Substitutions in a minibinder against a CheW-like protein

The target is a CheW-like domain-containing protein from Lactobacillales, possibly a single domain of it: MQMILFQMNQQHFLISADSVEEVIDTVKITDVPLAPRWIEGLINLRGTVLTVVNLSRLIGMDTAAENRNILIMKQNDERKGLLIEEVIEVIDIQEEDIQLNATEKFDYYSGIVKFKDQIANIITVNHLIFD

The starting design is a 77-residue minibinder: NPGLTKKEQIEEDIQEFISGTVANFSELLRASPYPEGFIEALVKALDQYQDELGVKDPKVAARHRAELRRRLREELQ

Here is the predicted structure of the unmutated complex.
Amino acid sequence: MQMILFQMNQQHFLISADSVEEVIDTVKITDVPLAPRWIEGLINLRGTVLTVVNLSRLIGMDTAAENRNILIMKQNDERKGLLIEEVIEVIDIQEEDIQLNATEKFDYYSGIVKFKDQIANIITVNHLIFD
Amino acid sequence: NPGLTKKEQIEEDIQEFISGTVANFSELLRASPYPEGFIEALVKALDQYQDELGVKDPKVAARHRAELRRRLREELQ
Repeated sequence: MQMILFQMNQQHFLISADSVEEVIDTVKITDVPLAPRWIEGLINLRGTVLTVVNLSRLIGMDTAAENRNILIMKQNDERKGLLIEEVIEVIDIQEEDIQLNATEKFDYYSGIVKFKDQIANIITVNHLIFD
Repeated sequence: NPGLTKKEQIEEDIQEFISGTVANFSELLRASPYPEGFIEALVKALDQYQDELGVKDPKVAARHRAELRRRLREELQ
């Protein structure tokens, strides 16, 4: 299965490419006064305004000094941006290489994958950003 | 060359932007603790889009801003 490998706070994450319409470099984000903490703001993507969610704030991680990419997340007919530190690459992961963590406390972690002597956490967040 | 002039295409693009913004943000706007601030954020996004499209006439730009504000405020009532 194709997954997008990205970095957040010196950790590696994988998100299903099926949940992502495209990846863009971060553009100017217009602040929304008094929005929830995890709402970074608004962007204009080719004539459509999208809400941008800050992933580190959504899941309670420290925010990086620079967030270089926005993943354009999709569910049904809805789109939202997901602000992340940096996309590394698109990789192909086999289901048999996924290790499930029975003690995982958070519903946005879906397992781990070992690659190139590193560990990446598979993250699933559509249920948090679209609901 | 196309069936629309550049000016007419810009107007159509802005009207699609306004209509799409109203449709996409009506529920979030009604749920907002500060709807007027949210409206102004959306109006700023419209201004950025108008600048990208090359809208030069300040009266035209102001008309579009007023239209977006009006339509968004109607969603609050």

The site on the target combines strand residues Leu42, Ile43, Asn44 and Thr48 through Thr51 with loop residues Lys28, Thr30 through Leu34, and Gly47. The binder meets it with helix 1, helix 2 and the loop between them. All structures and effects on binding described here come from computation, not from experiment. Each candidate makes one substitution in the working design, meaning the best design so far, and is compared with it.

We begin with L28E in helix 1, where the binder's Leu28 has no steady contact with the target. This variant is predicted to be a much stronger binder than the start and becomes the working design. Glu28 only grazes target Thr51, so the contacts do not explain so large a gain.

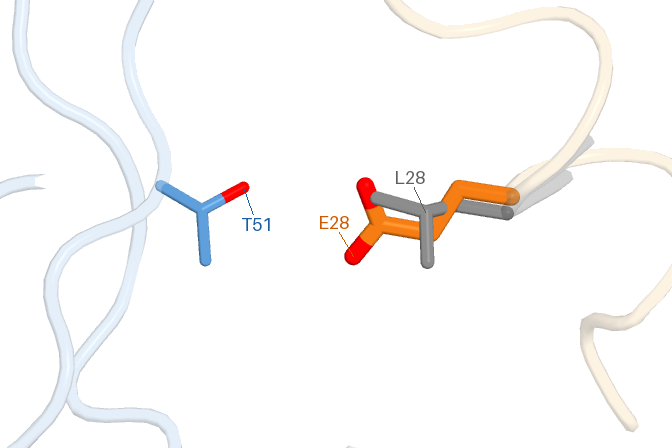
L28E near target Thr51, with the old side chain in gray, the new one in orange and the target in blue. Only one of the repeated predictions is pictured each time, with dashes for its possible hydrogen bonds; a bond that most other predictions lack is treated as absent in the text.

Q48D replaces Gln48 in helix 2, which hydrogen bonds to target Thr30. In the model it likely leaves complex formation about unchanged, and the working design keeps Gln48. Asp48 forms a salt bridge with target Lys28, but the Thr30 bond goes, as does one between binder Glu52 and target Asn44. Binder Lys44 also ends up near the like charge of target Lys28. The gains and losses may simply cancel.

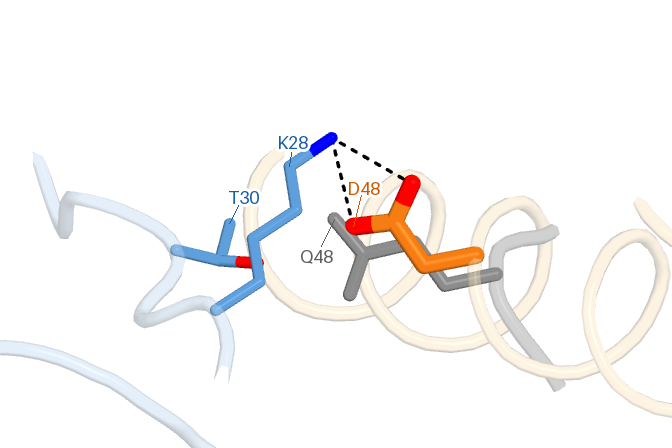
Q48D with target Lys28 and Thr30.

F25Y adds a hydroxyl to Phe25 in helix 1, whose ring rests on target Leu42 and Val49. The prediction here is that the variant binds better, and it is carried forward. Tyr25 keeps both contacts and adds hydrogen bonds to target Thr51 and to the backbone of Val49 and Thr51. Tyrosine probably suits this spot because polar partners lie just beyond the hydrophobic patch.

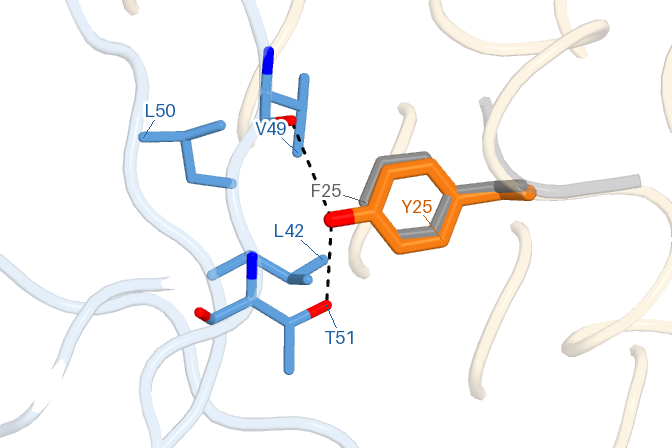
F25Y with target Leu42, Val49, Leu50 and Thr51.

Q48W puts a large aromatic in place of binder Gln48, the hydrogen-bond partner of target Thr30. The variant's computed affinity appears far lower than the working design's, so it is set aside. Trp48 lies against target Lys28, Ile29 and Thr30, and helix 1 gains contacts too, but the hydrogen bond is lost. More contact need not help: this rather polar edge may prefer a modest polar side chain.

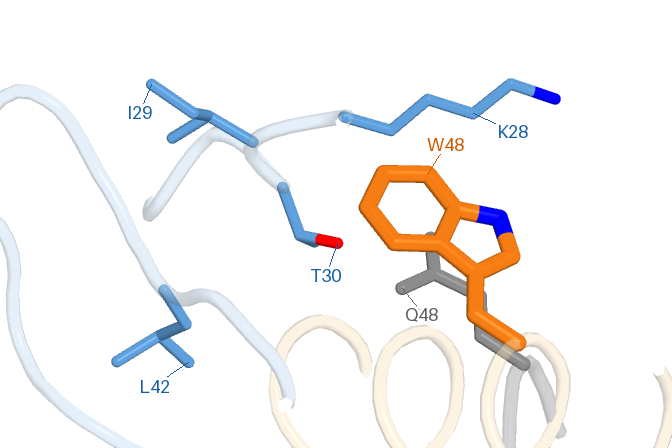
Q48W with target Lys28, Ile29, Thr30 and Leu42.

G37F gives a side chain to Gly37 in helix 2, which just brushes target Pro33. It is predicted to strongly disfavor complex formation and is dropped. Phe37 sits against target Pro33 and Leu34, while binder Tyr34, which lay against both, loses Pro33. The new ring may compete for a surface that is already occupied.

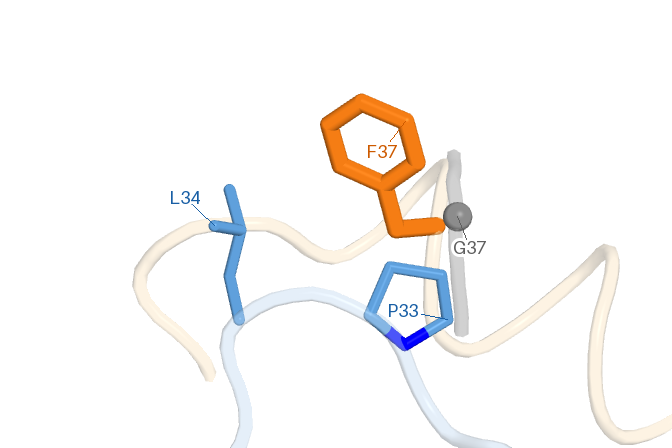
G37F with target Pro33 and Leu34.

F38D changes Phe38 in helix 2, which covers target Val32 and Leu42. This variant is expected to bind far worse, and Phe38 stays. The complex cannot be modelled reliably, leaving no new contacts to read. A short, charged side chain is presumably a poor match for two hydrophobic partners.

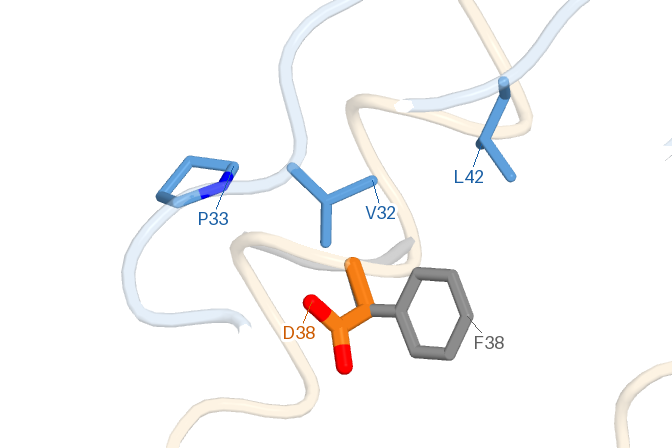
F38D laid onto the working design's pose, with target Val32, Pro33 and Leu42.

F38M exchanges the same ring, on target Val32 and Leu42, for a flexible hydrophobic chain. The variant is modelled as a much weaker binder and is not kept. Met38 makes only glancing contact with target Val32. Taken with F38D, this suggests that hydrophobicity is not enough and that the ring's size and shape matter.

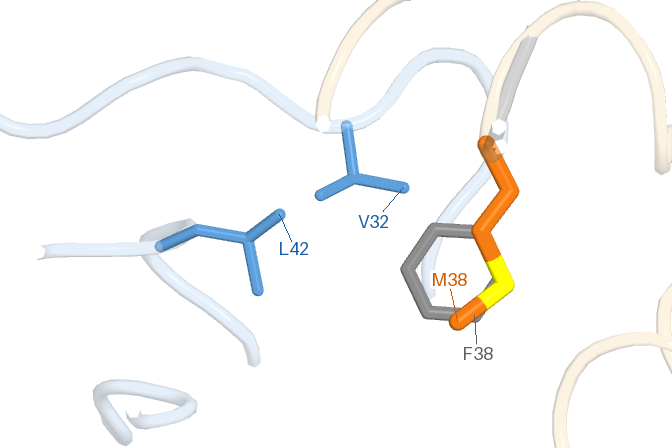
F38M with target Val32 and Leu42.

Y49N alters Tyr49 in helix 2, which lies on target Asn44 and Gly47. By the computation it strongly disfavors complex formation, so Tyr49 remains. No trustworthy pose emerges. A glycine leaves backbone exposed for a flat ring to cover, and asparagine is probably too small to do that job.

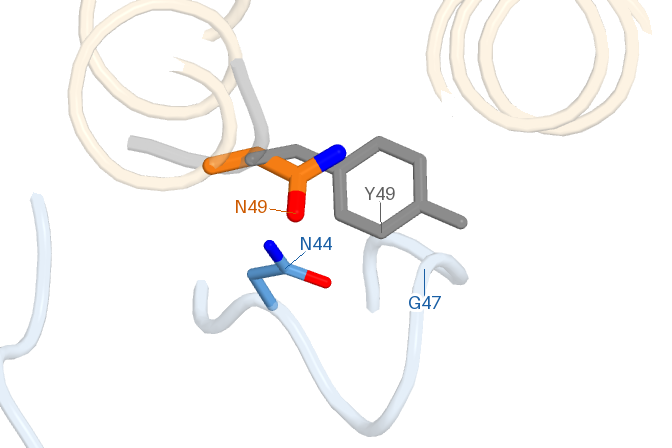
Y49N with target Asn44 and Gly47.

P33L changes the binder's own Pro33, a loop residue in light contact with target Leu34. The model has this variant binding worse, and it is dropped. Leu33 finds no consistent partner on the target. Proline restricts the backbone, so it may serve mainly to shape the loop that presents binder Tyr34.

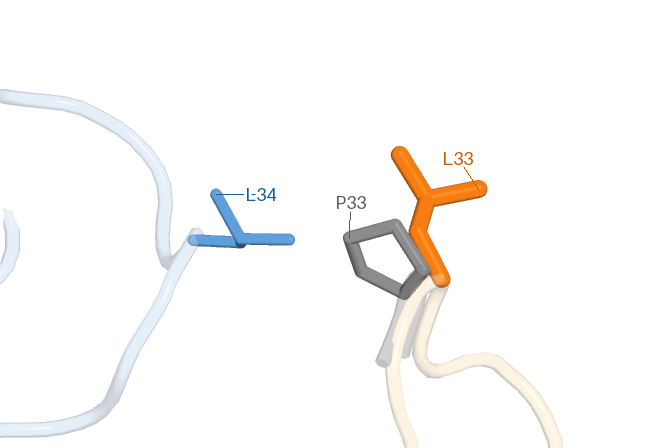
P33L with target Leu34.

Y25L replaces binder Tyr25, which touches target Leu42 and Val49 and hydrogen bonds to Val49 and Thr51. Predicted affinity comes out far below that of the working design, which keeps its tyrosine. Leu25 retains only the packing against target Val49, and binder Glu52 loses its bond to target Asn44. Binder Glu28 gains a hydrogen bond to target Thr51 and a salt bridge to target Lys80, and binder Phe17 reaches target Asn44, but these apparently cannot make up for the ring and its hydroxyl.

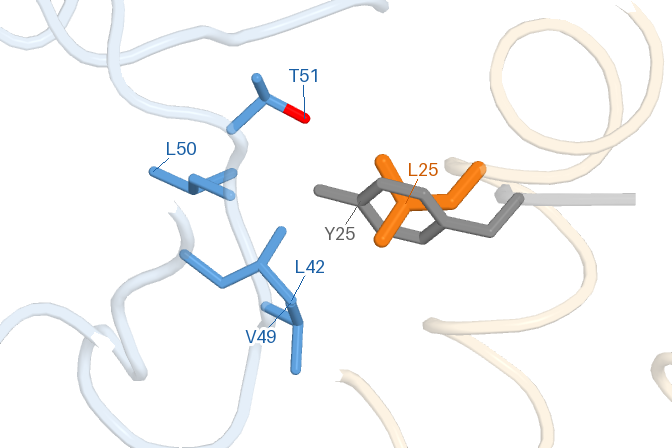
Y25L with target Leu42, Val49, Leu50 and Thr51.

A41H enlarges Ala41 in helix 2, whose methyl group meets target Val32. The result is a far weaker predicted binder, and it is set aside. Its placement on the target is uncertain. A plausible reading is that the helix passes too close to the target here to admit a ring.

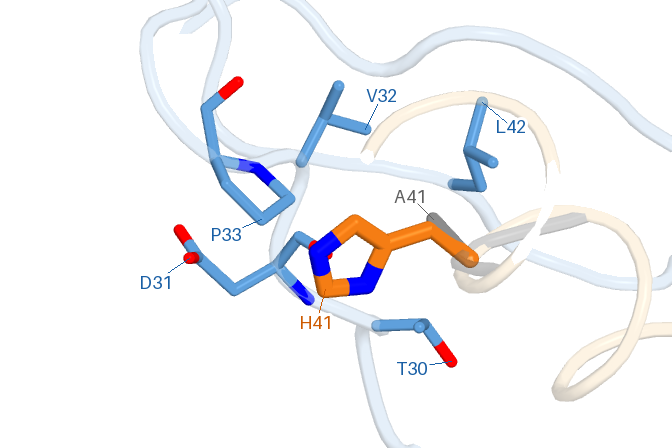
A41H laid onto the working design's pose, with target Thr30, Asp31, Val32, Pro33 and Leu42.

Y49H puts a different ring where binder Tyr49 covers target Asn44 and Gly47. It is expected to weigh heavily against complex formation and is not adopted. His49 hydrogen bonds to target Asn44 but no longer packs against either residue. As with Y49N, the broad tyrosine ring seems to be what is missing.

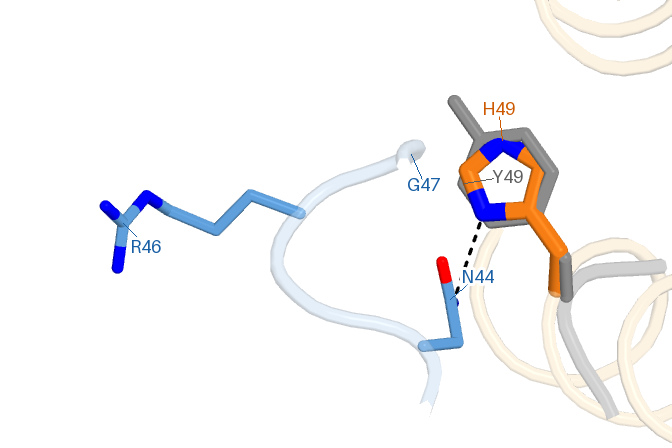
Y49H with target Asn44, Arg46 and Gly47.

A45V enlarges Ala45 in helix 2, which only skims target Val49. The prediction is that this variant binds far better, and it becomes the working design. Val45 nestles against target Thr30, Leu42 and Asn44. Binder Thr21 now also meets target Val49, and binder Gln48 meets target Lys28. The two extra methyl groups probably fill a gap and let the surfaces settle together.

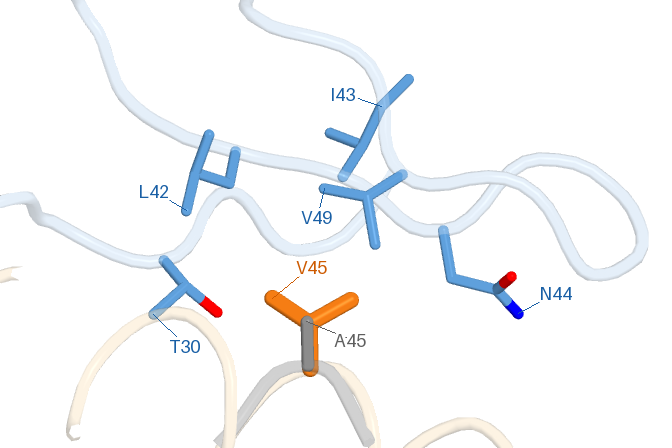
A45V with target Thr30, Leu42, Ile43, Asn44 and Val49.

F17V shortens Phe17 in helix 1, which spans target Gly47 and Val49. Modelled affinity looks much lower than the working design's, so Phe17 stays. Val17 reaches only Gly47. Binder Val45 picks up target Val49, but binder Thr21 loses it, and the bond from binder Glu52 to target Asn44 disappears. Valine likely lacks the reach this position needs.

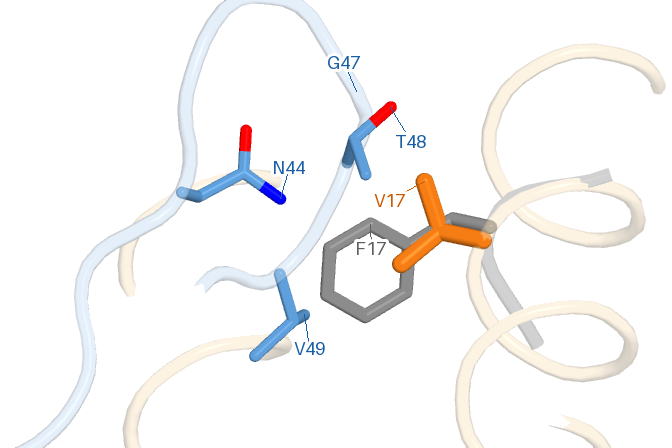
F17V with target Asn44, Gly47, Thr48 and Val49.

Q48D now comes up with Val45 in place, where binder Gln48 both leans on target Lys28 and hydrogen bonds to target Thr30. It is predicted to leave complex formation essentially unaffected, and the working design stands. Asp48 again pairs with target Lys28, perhaps offset by the nearby charge of binder Lys44, the lost hydrogen bonds to target Thr30 and Asn44, and the separation of binder Thr21 from target Val49.

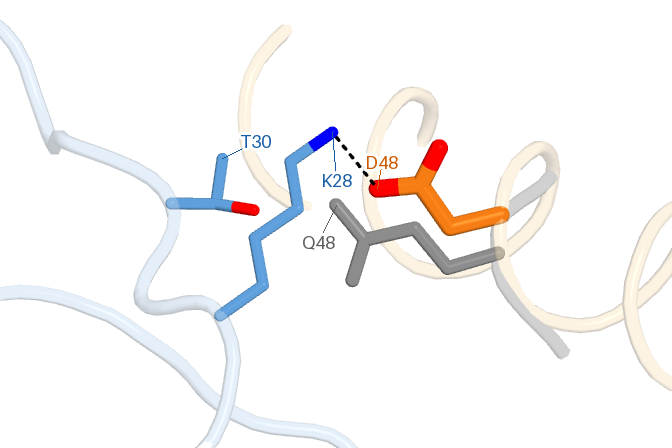
Q48D with target Lys28 and Thr30.

A41K places a long, charged side chain where binder Ala41 touches target Val32. This variant is computed to bind far worse and is dropped. The binder takes a different pose, in which Lys41 has no lasting target contact. Together with A41H, this points to a lack of room in the original pose.

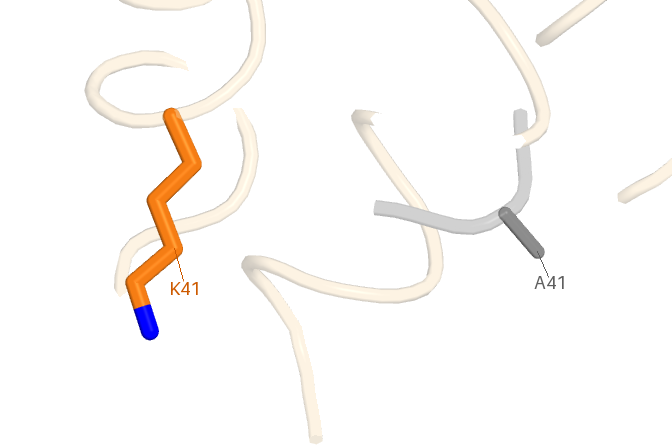
A41K with the old binder laid onto the new pose and no target residue close enough to draw.

The best design overall carries F25Y, L28E and A45V. It has a confidently modelled interface and is predicted to bind far better than the start. Its sequence is: NPGLTKKEQIEEDIQEFISGTVANYSEELRASPYPEGFIEALVKVLDQYQDELGVKDPKVAARHRAELRRRLREELQ

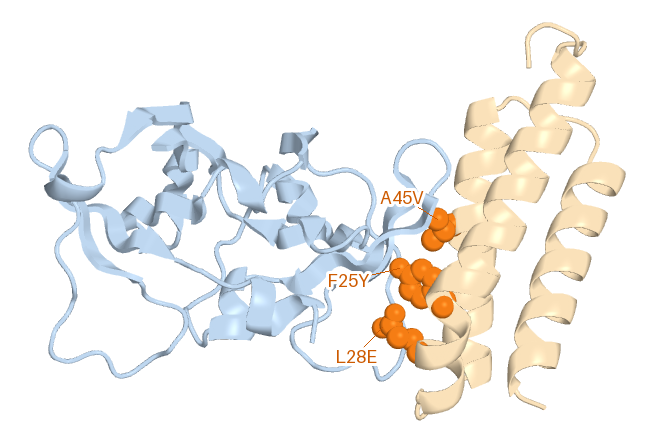
The whole final complex, with the target in pale blue, the binder in pale orange and the side chains that differ from the start as orange spheres.

Against this target, the predictions favor large aromatic rings at four binder positions: Phe17 over target Gly47 and Val49, Tyr25 over target Leu42 and Val49, Phe38 over target Val32 and Leu42, and Tyr49 over target Asn44 and Gly47. Every smaller replacement tried at these positions fares much worse. At 25, tyrosine is preferred to phenylalanine, probably for its hydrogen bonds to target Thr51.

Between the rings, the predictions favor side chains sized to the available space: valine over alanine at binder position 45, but alanine over histidine or lysine at 41, and glycine over phenylalanine at 37. Toward the edges, they favor proline at 33, glutamate over leucine at 28 for reasons the contacts leave open, and either glutamine or aspartate at 48. They argue against shrinking the aromatic anchors, putting charge on the hydrophobic patch, or adding bulk at 37, 41 or 48 merely to touch more of the target.